Nanobody mutations against a bacterial RelE/StbE toxin

A phenylalanine on one of the target's helices stood out at this site, with an aspartate a turn away and a glutamate nearby. The target was a bacterial type II toxin-antitoxin mRNA interferase toxin of the RelE/StbE family, and the binder was a nanobody. All structures and binding outcomes here are computer predictions, with nothing measured.

Target sequence: MSLRWTRTALADLDAIFAAIAQDRPRAAERVIMALLSLGGGLLRHPRQGRPGRLHQTRELAAPRLPYVIVYALSPSLIDVETDVTILRVVHGAMRWPPEVPPQ

Starting nanobody: EVQLVESGGGLVQPGGSLRLSCAASGSFSIIIYKAWYRQAPGKGRELVAGIFIRGTTYYADSVKGRFTISRDNAKNTLYLQMNSLRPEDTAVYYCAFLELLSTDEGVKLYWGQGTLVTVSS

Backbone model:
Amino acid sequence: MSLRWTRTALADLDAIFAAIAQDRPRAAERVIMALLSLGGGLLRHPRQGRPGRLHQTRELAAPRLPYVIVYALSPSLIDVETDVTILRVVHGAMRWPPEVPPQ
Amino acid sequence: EVQLVESGGGLVQPGGSLRLSCAASGSFSIIIYKAWYRQAPGKGRELVAGIFIRGTTYYADSVKGRFTISRDNAKNTLYLQMNSLRPEDTAVYYCAFLELLSTDEGVKLYWGQGTLVTVSS
């Protein structure tokens, strides 16, 4: 039972902060806090997201925010716990997955 | 247990400069956001400047061009260079670190105790 964010997911959060903070810095802070807390909640309820558009992923839409957390679940071989890996945080209007995955 | 300790505050004349430091001690995993806030008497705490994990910075409009946020990741230290200080910059300045947790809380926000900056003739 573990939760981690990939470097790409952290870069997504950085970009989200940068985009909002130019005009609404207090809102940018609140959005980042909400997204991080929402992602943390996947440890308690790992299957709350819908099956994702990308194979073997799940998607959790943020309440009242135009963002989607894209994540994967991995079963443990030794116990019944599930590992959660947050892969991306994408804007709901963004085309996801991209036509050619980034390297 | 993580502790943040600010230093560098004091009394300065208008037009002067100060450099604030925030030293972090203790053990923590990934700090995704570091920021300076301030609270003037009778007002709420406001974000002054922030720096995100990949280096994106933010500045409040009232301090743009006068204040510079920077960090030394090797020493877990955050800085605020404050130039051309004005009386309205008078406040208690706080640093804050946002830690990414491996728990269902997801994050933890750490605050320092604050350092007073007074800009007066």

Residues are numbered sequentially along each chain, not by an antibody scheme. At the start, the binder's CDR2 lay along the target helix carrying D14 and F17, CDR1 and the framework met the target's E29, and CDR3 reached across the target's M33 and L36 to L43 and R44. Each trial mutated the baseline, meaning the best binder up to that point.

In trial 1, D104P was worth a look because it greatly improved predicted binding. The binder's D104, in CDR3, had rested against the target's L43 and R44 and formed a salt bridge with R44. Proline kept the packing, while the binder's neighbouring E105 took over the salt bridge and its L100 reached the target's L36. Proline restricts the backbone, so it may have held the loop in a shape that suited these contacts. This variant became the baseline.

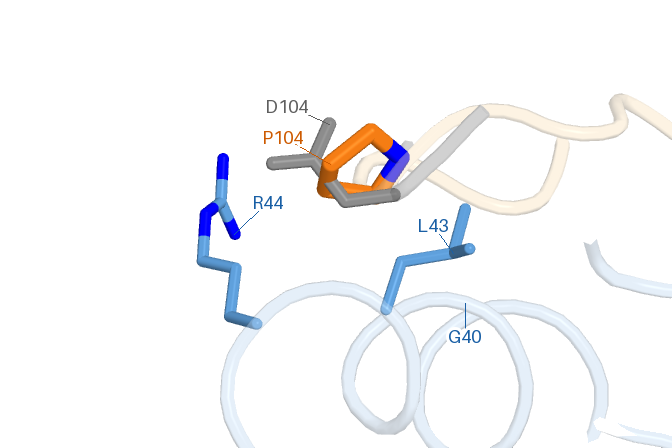
D104P beside the target's G40, L43 and R44, with the old side chain gray, the new one orange and target residues blue. Throughout, dashed lines are the polar contacts of just the one model drawn; some don't hold up in repeat predictions, and the text doesn't count them.

Trial 2 combined I32S, Y58R and L100S, and predicted binding went sharply down. The binder's I32 in CDR1 had touched the target's L36, Y58 in CDR2 had covered F17, A21 and P25, and L100 in CDR3 had met W5 and L36. The variant could not be placed reliably on the target. Putting polar side chains at all these nonpolar contacts was a plausible cause, though no one mutation could be blamed.

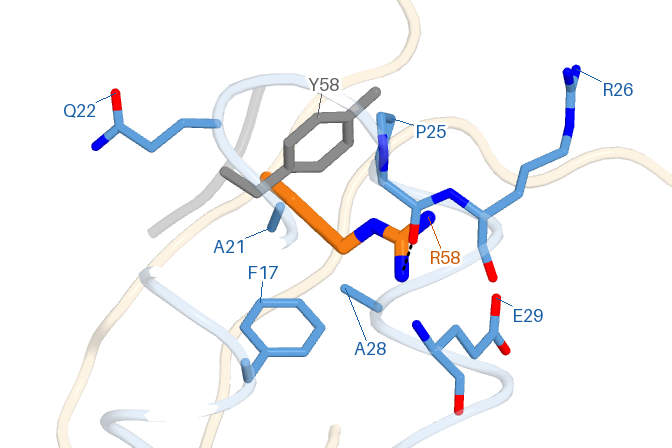
Y58R with the target's F17, A21, P25 and E29.

Against the baseline, P104M in trial 3 was predicted to make a poorer binder. Methionine still lay against the target's L43 and R44, but the binder's E105 lost its salt bridge to R44 and its L100 left the target's L36. These were the very contacts that had arrived with proline, suggesting that loop shape mattered more here than a nonpolar side chain alone.

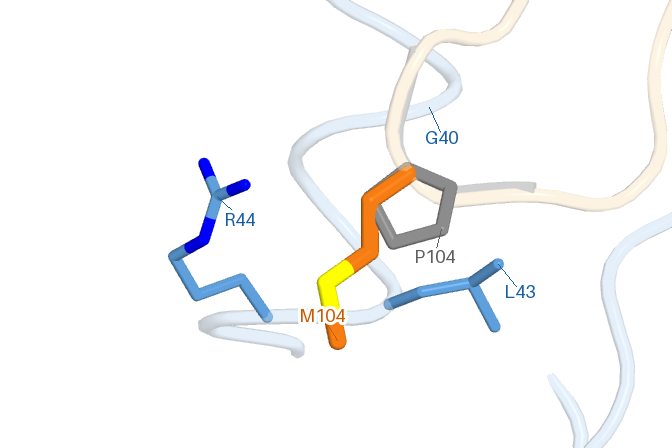
P104M with the target's G40, L43 and R44.

Judged against the baseline, the S102N variant of trial 4 had a modelled hold that was neither firmer nor looser. Asparagine kept this CDR3 position's hydrogen bond to the backbone of the target's L3 and added packing there. Elsewhere, the binder's Y58 gained a hydrogen bond to the backbone of the target's A21, while its Y33 let go of the target's E29. These and other shifts apparently balanced out, and serine stayed.

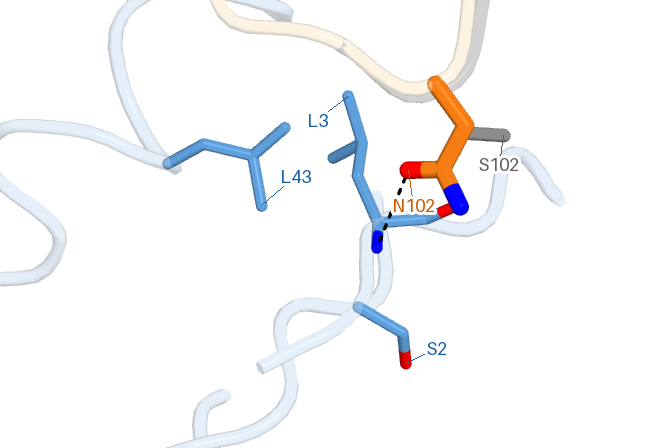
S102N with the target's S2, L3 and L43.

Should the binder carry F52Y, trial 5 predicted, its affinity would fall steeply. The binder's F52, in CDR2, sat among the target's L13, D14, F17 and I32. Tyrosine lost the contact with L13, and the binder's L100 also came away from the target's L36. The added hydroxyl probably fitted badly in this close, largely nonpolar space, where burying a polar group would be costly.

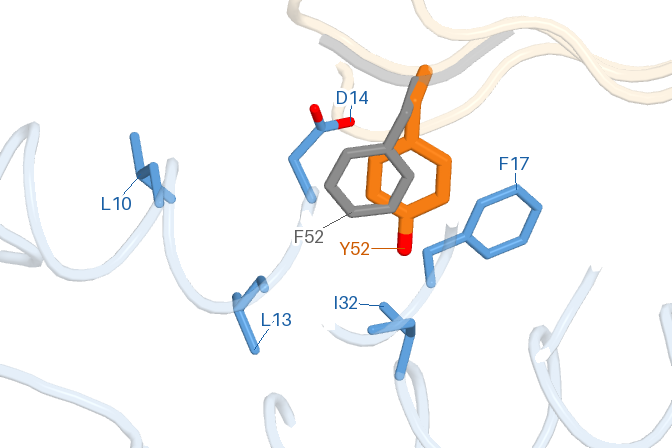
F52Y among the target's L10, L13, D14, F17 and I32.

With R54P and G106A introduced in trial 6, computed affinity fell a long way. In CDR2, R54 had touched the target's A11, whereas proline touched D14. In CDR3, position 106 only grazed the target's L36, S37 and G40 with either residue, and the binder's L100 lost its contact with L36. Both mutations limit backbone freedom and might have strained their loops, but the contacts offered no clear explanation.

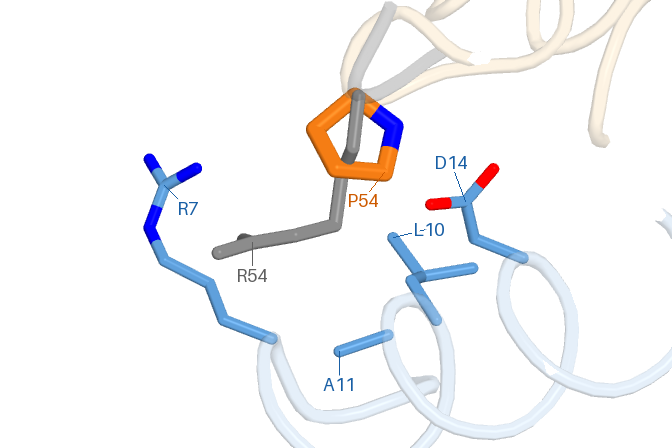
R54P with the target's R7, L10, A11 and D14.

In trial 7, the combination of I53R, R54A and L100I was worth a look because it improved predicted binding. The binder's I53 in CDR2 had made no lasting contact, whereas arginine lay against the target's L10 and formed a salt bridge with D14. Arginine suits such a spot, having a nonpolar stem and a positive tip. The binder's A54 touched D14 in place of A11, its T56 lost a hydrogen bond to D14, and its I100 kept the target's L36 but not W5. The salt bridge may have helped, although the mutations were not tested separately. All three entered the baseline.

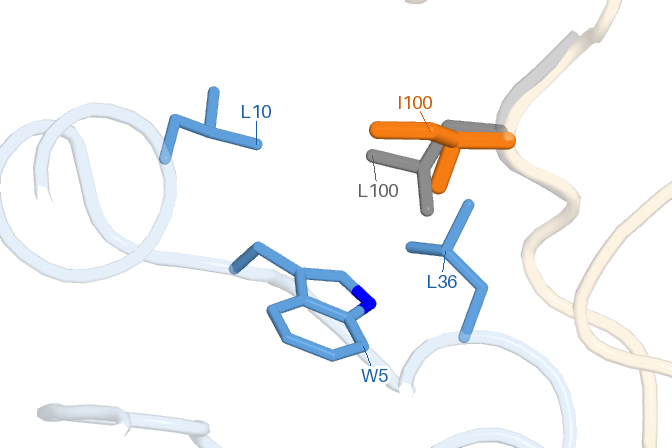
L100I with the target's W5, L10 and L36.

Trial 8 brought R53F, Y58M and T103I together, and predicted binding went far down. Phenylalanine at 53 still met the target's L10 but could not pair with D14. Methionine at 58 spread over the target's F17, A21, P25 and E29, where tyrosine in this baseline had touched only P25. Position 103 in CDR3 remained at the fringe of the target's G40 and L43. Losing the salt bridge may have outweighed the broader packing, though the effects could not be separated.

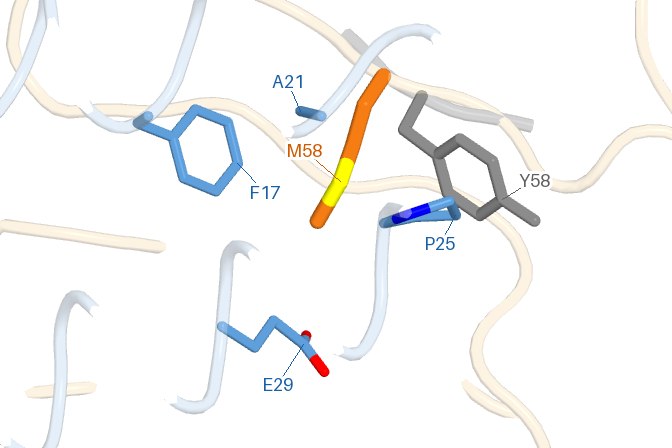
Y58M with the target's F17, A21, P25 and E29.

Against the baseline, the reversion P104D in trial 9 was predicted to leave a much poorer binder. Proline by then had a main-chain hydrogen bond with the target's G41 as well as packing on L43 and R44. Aspartate regained its salt bridge to R44 but gave up G41 and L43. The binder's S102 also lost its bond to the target's L3, and R53 its bridge to D14. A direct charge pair seemed a poor exchange for the loop shape that proline supported.

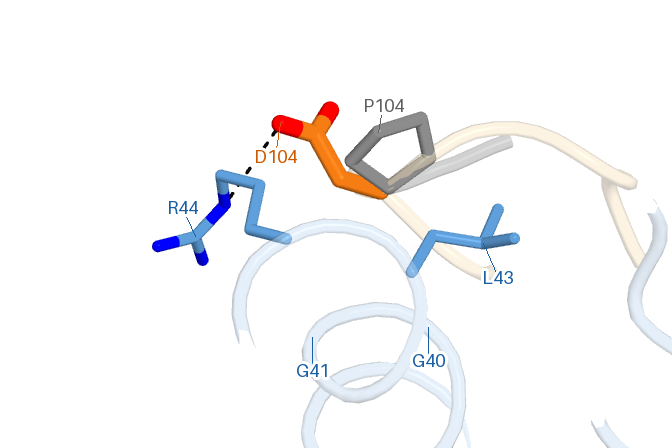
P104D with the target's G40, G41, L43 and R44.

Judged against the baseline, the A35R, F52L and A54Y variant of trial 10 had a far looser modelled hold. The binder's position 35 in CDR1, previously out of steady contact, formed a salt bridge with the target's E29, while Y33 lost its hydrogen bond there. Tyrosine at 54 reached the target's R7, L10 and A11. However, the smaller leucine at 52 lost the target's L13 and I32, and the binder's R53 no longer paired with D14. The new contacts apparently did not make up for those lost.

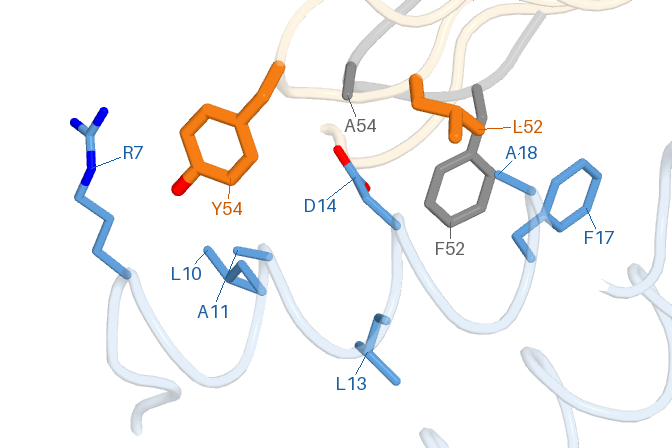
F52L and A54Y with the target's R7, L10, A11, L13, D14 and F17.

Should the binder carry Y33S, P104L and G106D, trial 11 predicted, its affinity would drop heavily. The binder's Y33 had touched the target's F17 and hydrogen-bonded to E29, P104 had held G41, L43 and R44, and G106 had lain near L36, S37 and G40. No dependable complex emerged. Removing proline fitted the earlier losses at 104, but the share of each mutation was unknown.

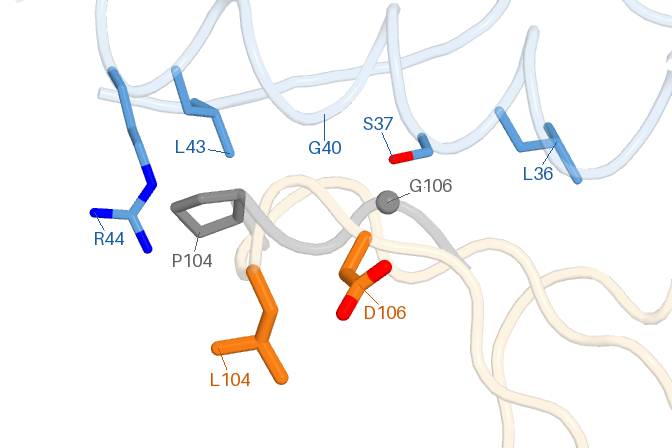
P104L and G106D laid onto the earlier design's pose, with the target's L36, S37, G40, L43 and R44.

With R53S and P104G introduced in trial 12, computed affinity fell sharply. The binding position was too uncertain to assign new contacts. Serine lacks the length and charge with which the binder's R53 had engaged the target's L10 and D14, and glycine would loosen the loop beside the target's G41, L43 and R44. Either change could have contributed.

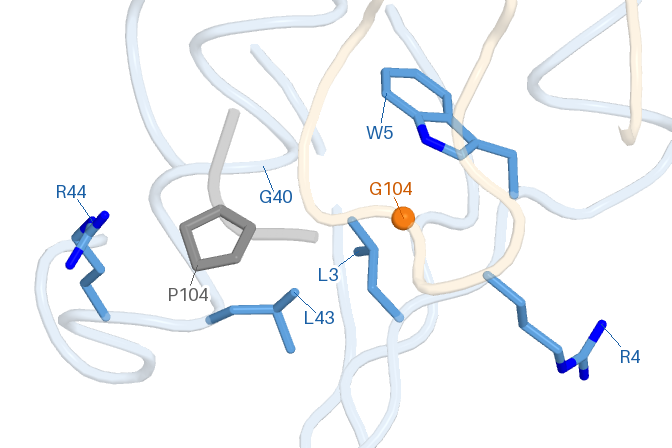
P104G laid onto the earlier design's pose, with the target's G40, L43 and R44.

In trial 13, the pairing of F52H and Y58H was worth a look because it severely impaired predicted binding. The binder's F52 had nestled among the target's L13, D14, F17 and I32, and its Y58 had touched P25. The variant gave no trustworthy arrangement. Histidine is aromatic but smaller and more polar than the rings it replaced, and probably matched one or both surfaces poorly.

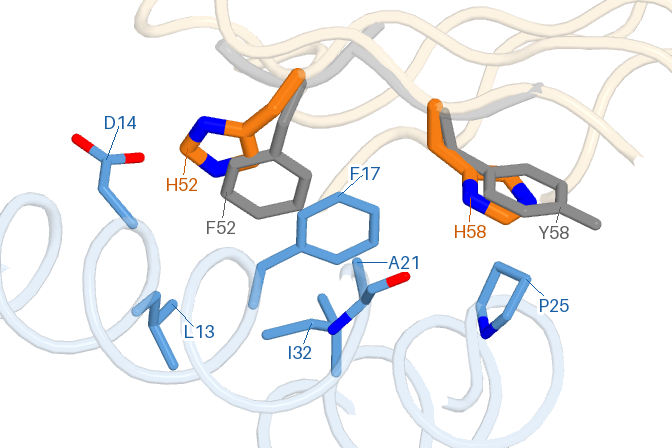
F52H and Y58H laid onto the earlier design's pose, with the target's L13, D14, F17, P25 and I32.

Trial 14 combined Y33S and L101V, and predicted binding went up. Serine gave up the contacts that the binder's Y33 had made with the target's F17 and E29, but the binder's Y58 now packed against E29 and hydrogen-bonded to it. Removing one tyrosine may have made room for the other. Position 101 in CDR3 only brushed the target's L3 before and after, while the binder's V107 gained the target's M33 and lost S37. Neither mutation was tested alone, and both joined the baseline.

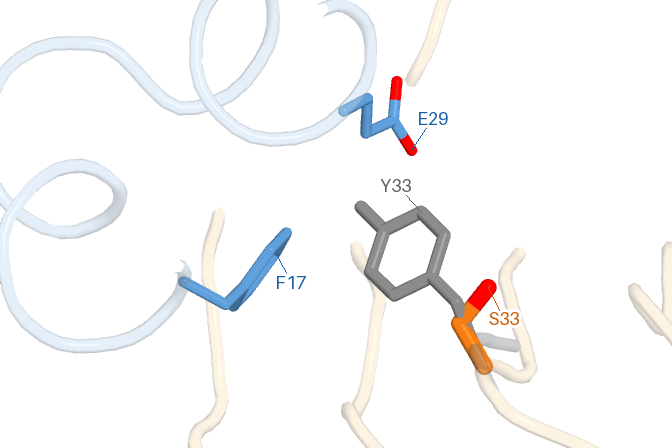
Y33S with the target's F17 and E29.

Against the baseline, E105P in trial 15 was predicted to give a far poorer binder. Proline touched the target's L43 but removed the glutamate's salt bridge to R44. The binder shifted, and hydrogen bonds from its T57, S102 and P104 to the target's Q22, L3 and G41, respectively, were lost. The missing charge, a backbone distorted by consecutive prolines, or both could have been responsible.

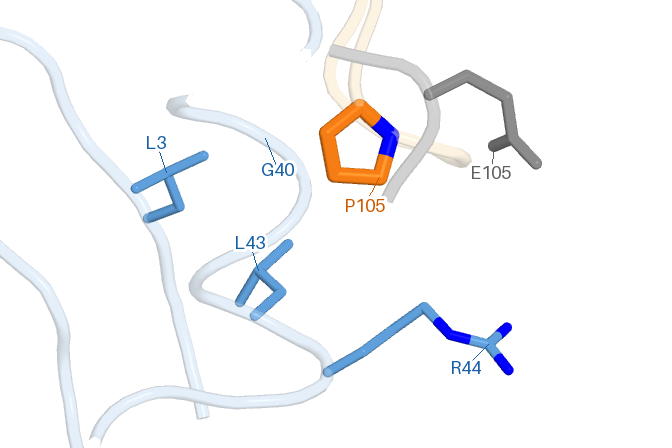
E105P with the target's L3, G40, L43 and R44.

Judged against the baseline, the T56V variant of trial 16 held on about as firmly in the prediction. The binder's T56, in CDR2, had packed against the target's F17 and A18, whereas valine only skimmed A18. Neither that packing nor the hydroxyl appeared essential, and threonine was retained.

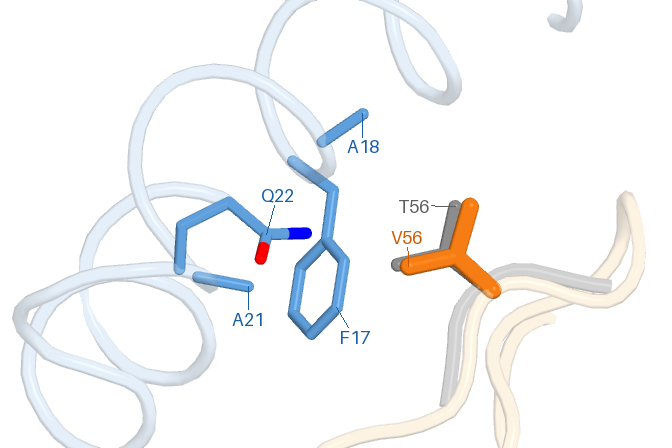
T56V with the target's F17, A18, A21 and Q22.

Should the binder carry F52A and R53Y, trial 17 predicted, its affinity would fall greatly. No reliable placement was found. Alanine removed the ring that had met the target's D14, F17 and I32, and tyrosine removed the charge that had paired with D14. Both were plausible causes.

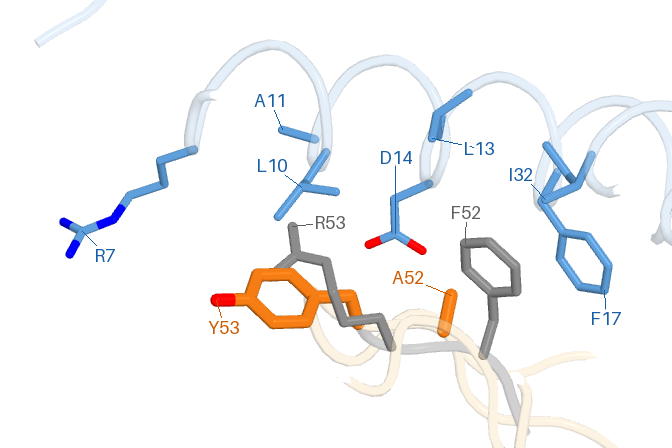
R53Y and F52A with the target's L10, L13, D14, F17 and I32.

With F52N introduced in trial 18, computed affinity fell steeply. The binder docked differently, with asparagine touching the target's Q56 in place of D14, F17 and I32. A small polar side chain probably could not fill the original nonpolar space. Together with F52Y, this suggested that the site favored a full-sized ring without polar groups.

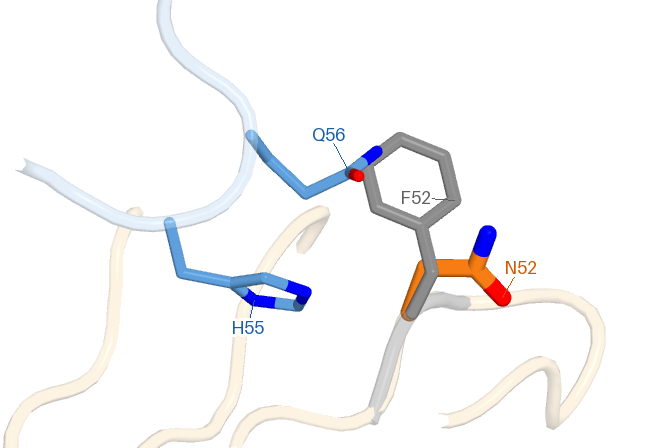
F52N with the target's H55 and Q56, the old binder laid onto the new pose.

The best design overall came from trial 14 and carried Y33S, I53R, R54A, L100I, L101V and D104P. Its interface was modelled with confidence, and its predicted binding was far better than that of the starting nanobody.

Final nanobody: EVQLVESGGGLVQPGGSLRLSCAASGSFSIIISKAWYRQAPGKGRELVAGIFRAGTTYYADSVKGRFTISRDNAKNTLYLQMNSLRPEDTAVYYCAFLEIVSTPEGVKLYWGQGTLVTVSS

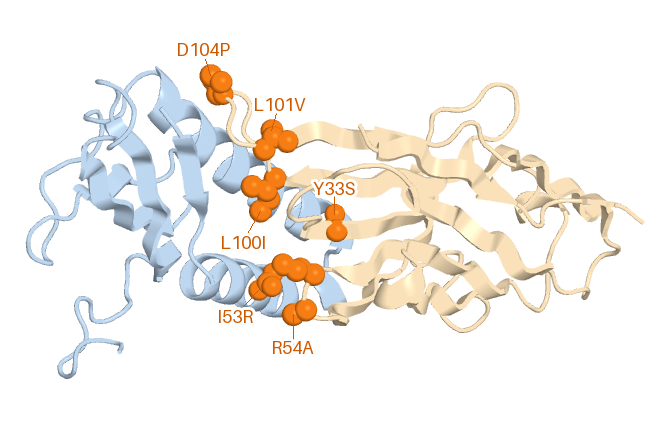
The whole final complex, with the target pale blue, the binder pale orange and side chains that differ from the start as orange spheres.

For this target, the predictions favored a binder anchored by both CDR2 and CDR3. In CDR2 they favored phenylalanine at 52 against the target's F17 and I32 and, on evidence from combined mutations only, arginine at 53 to meet L10 and D14. In CDR3 they favored proline at 104 beside the target's G41, L43 and R44, followed by glutamate at 105 to pair with R44. Between these anchors, the best design offered hydroxyls from Y37 and Y58 to the target's E29, and nonpolar L98, I100 and V107 to its M33 and L36. Binder position 102 accepted serine or asparagine for bonding to the target's L3 backbone, and 56 accepted threonine or valine. The predictions argued against polar or smaller residues at 52, losing the charge at 53, replacing P104, putting proline at 105, and adding contacts elsewhere at the expense of these anchors.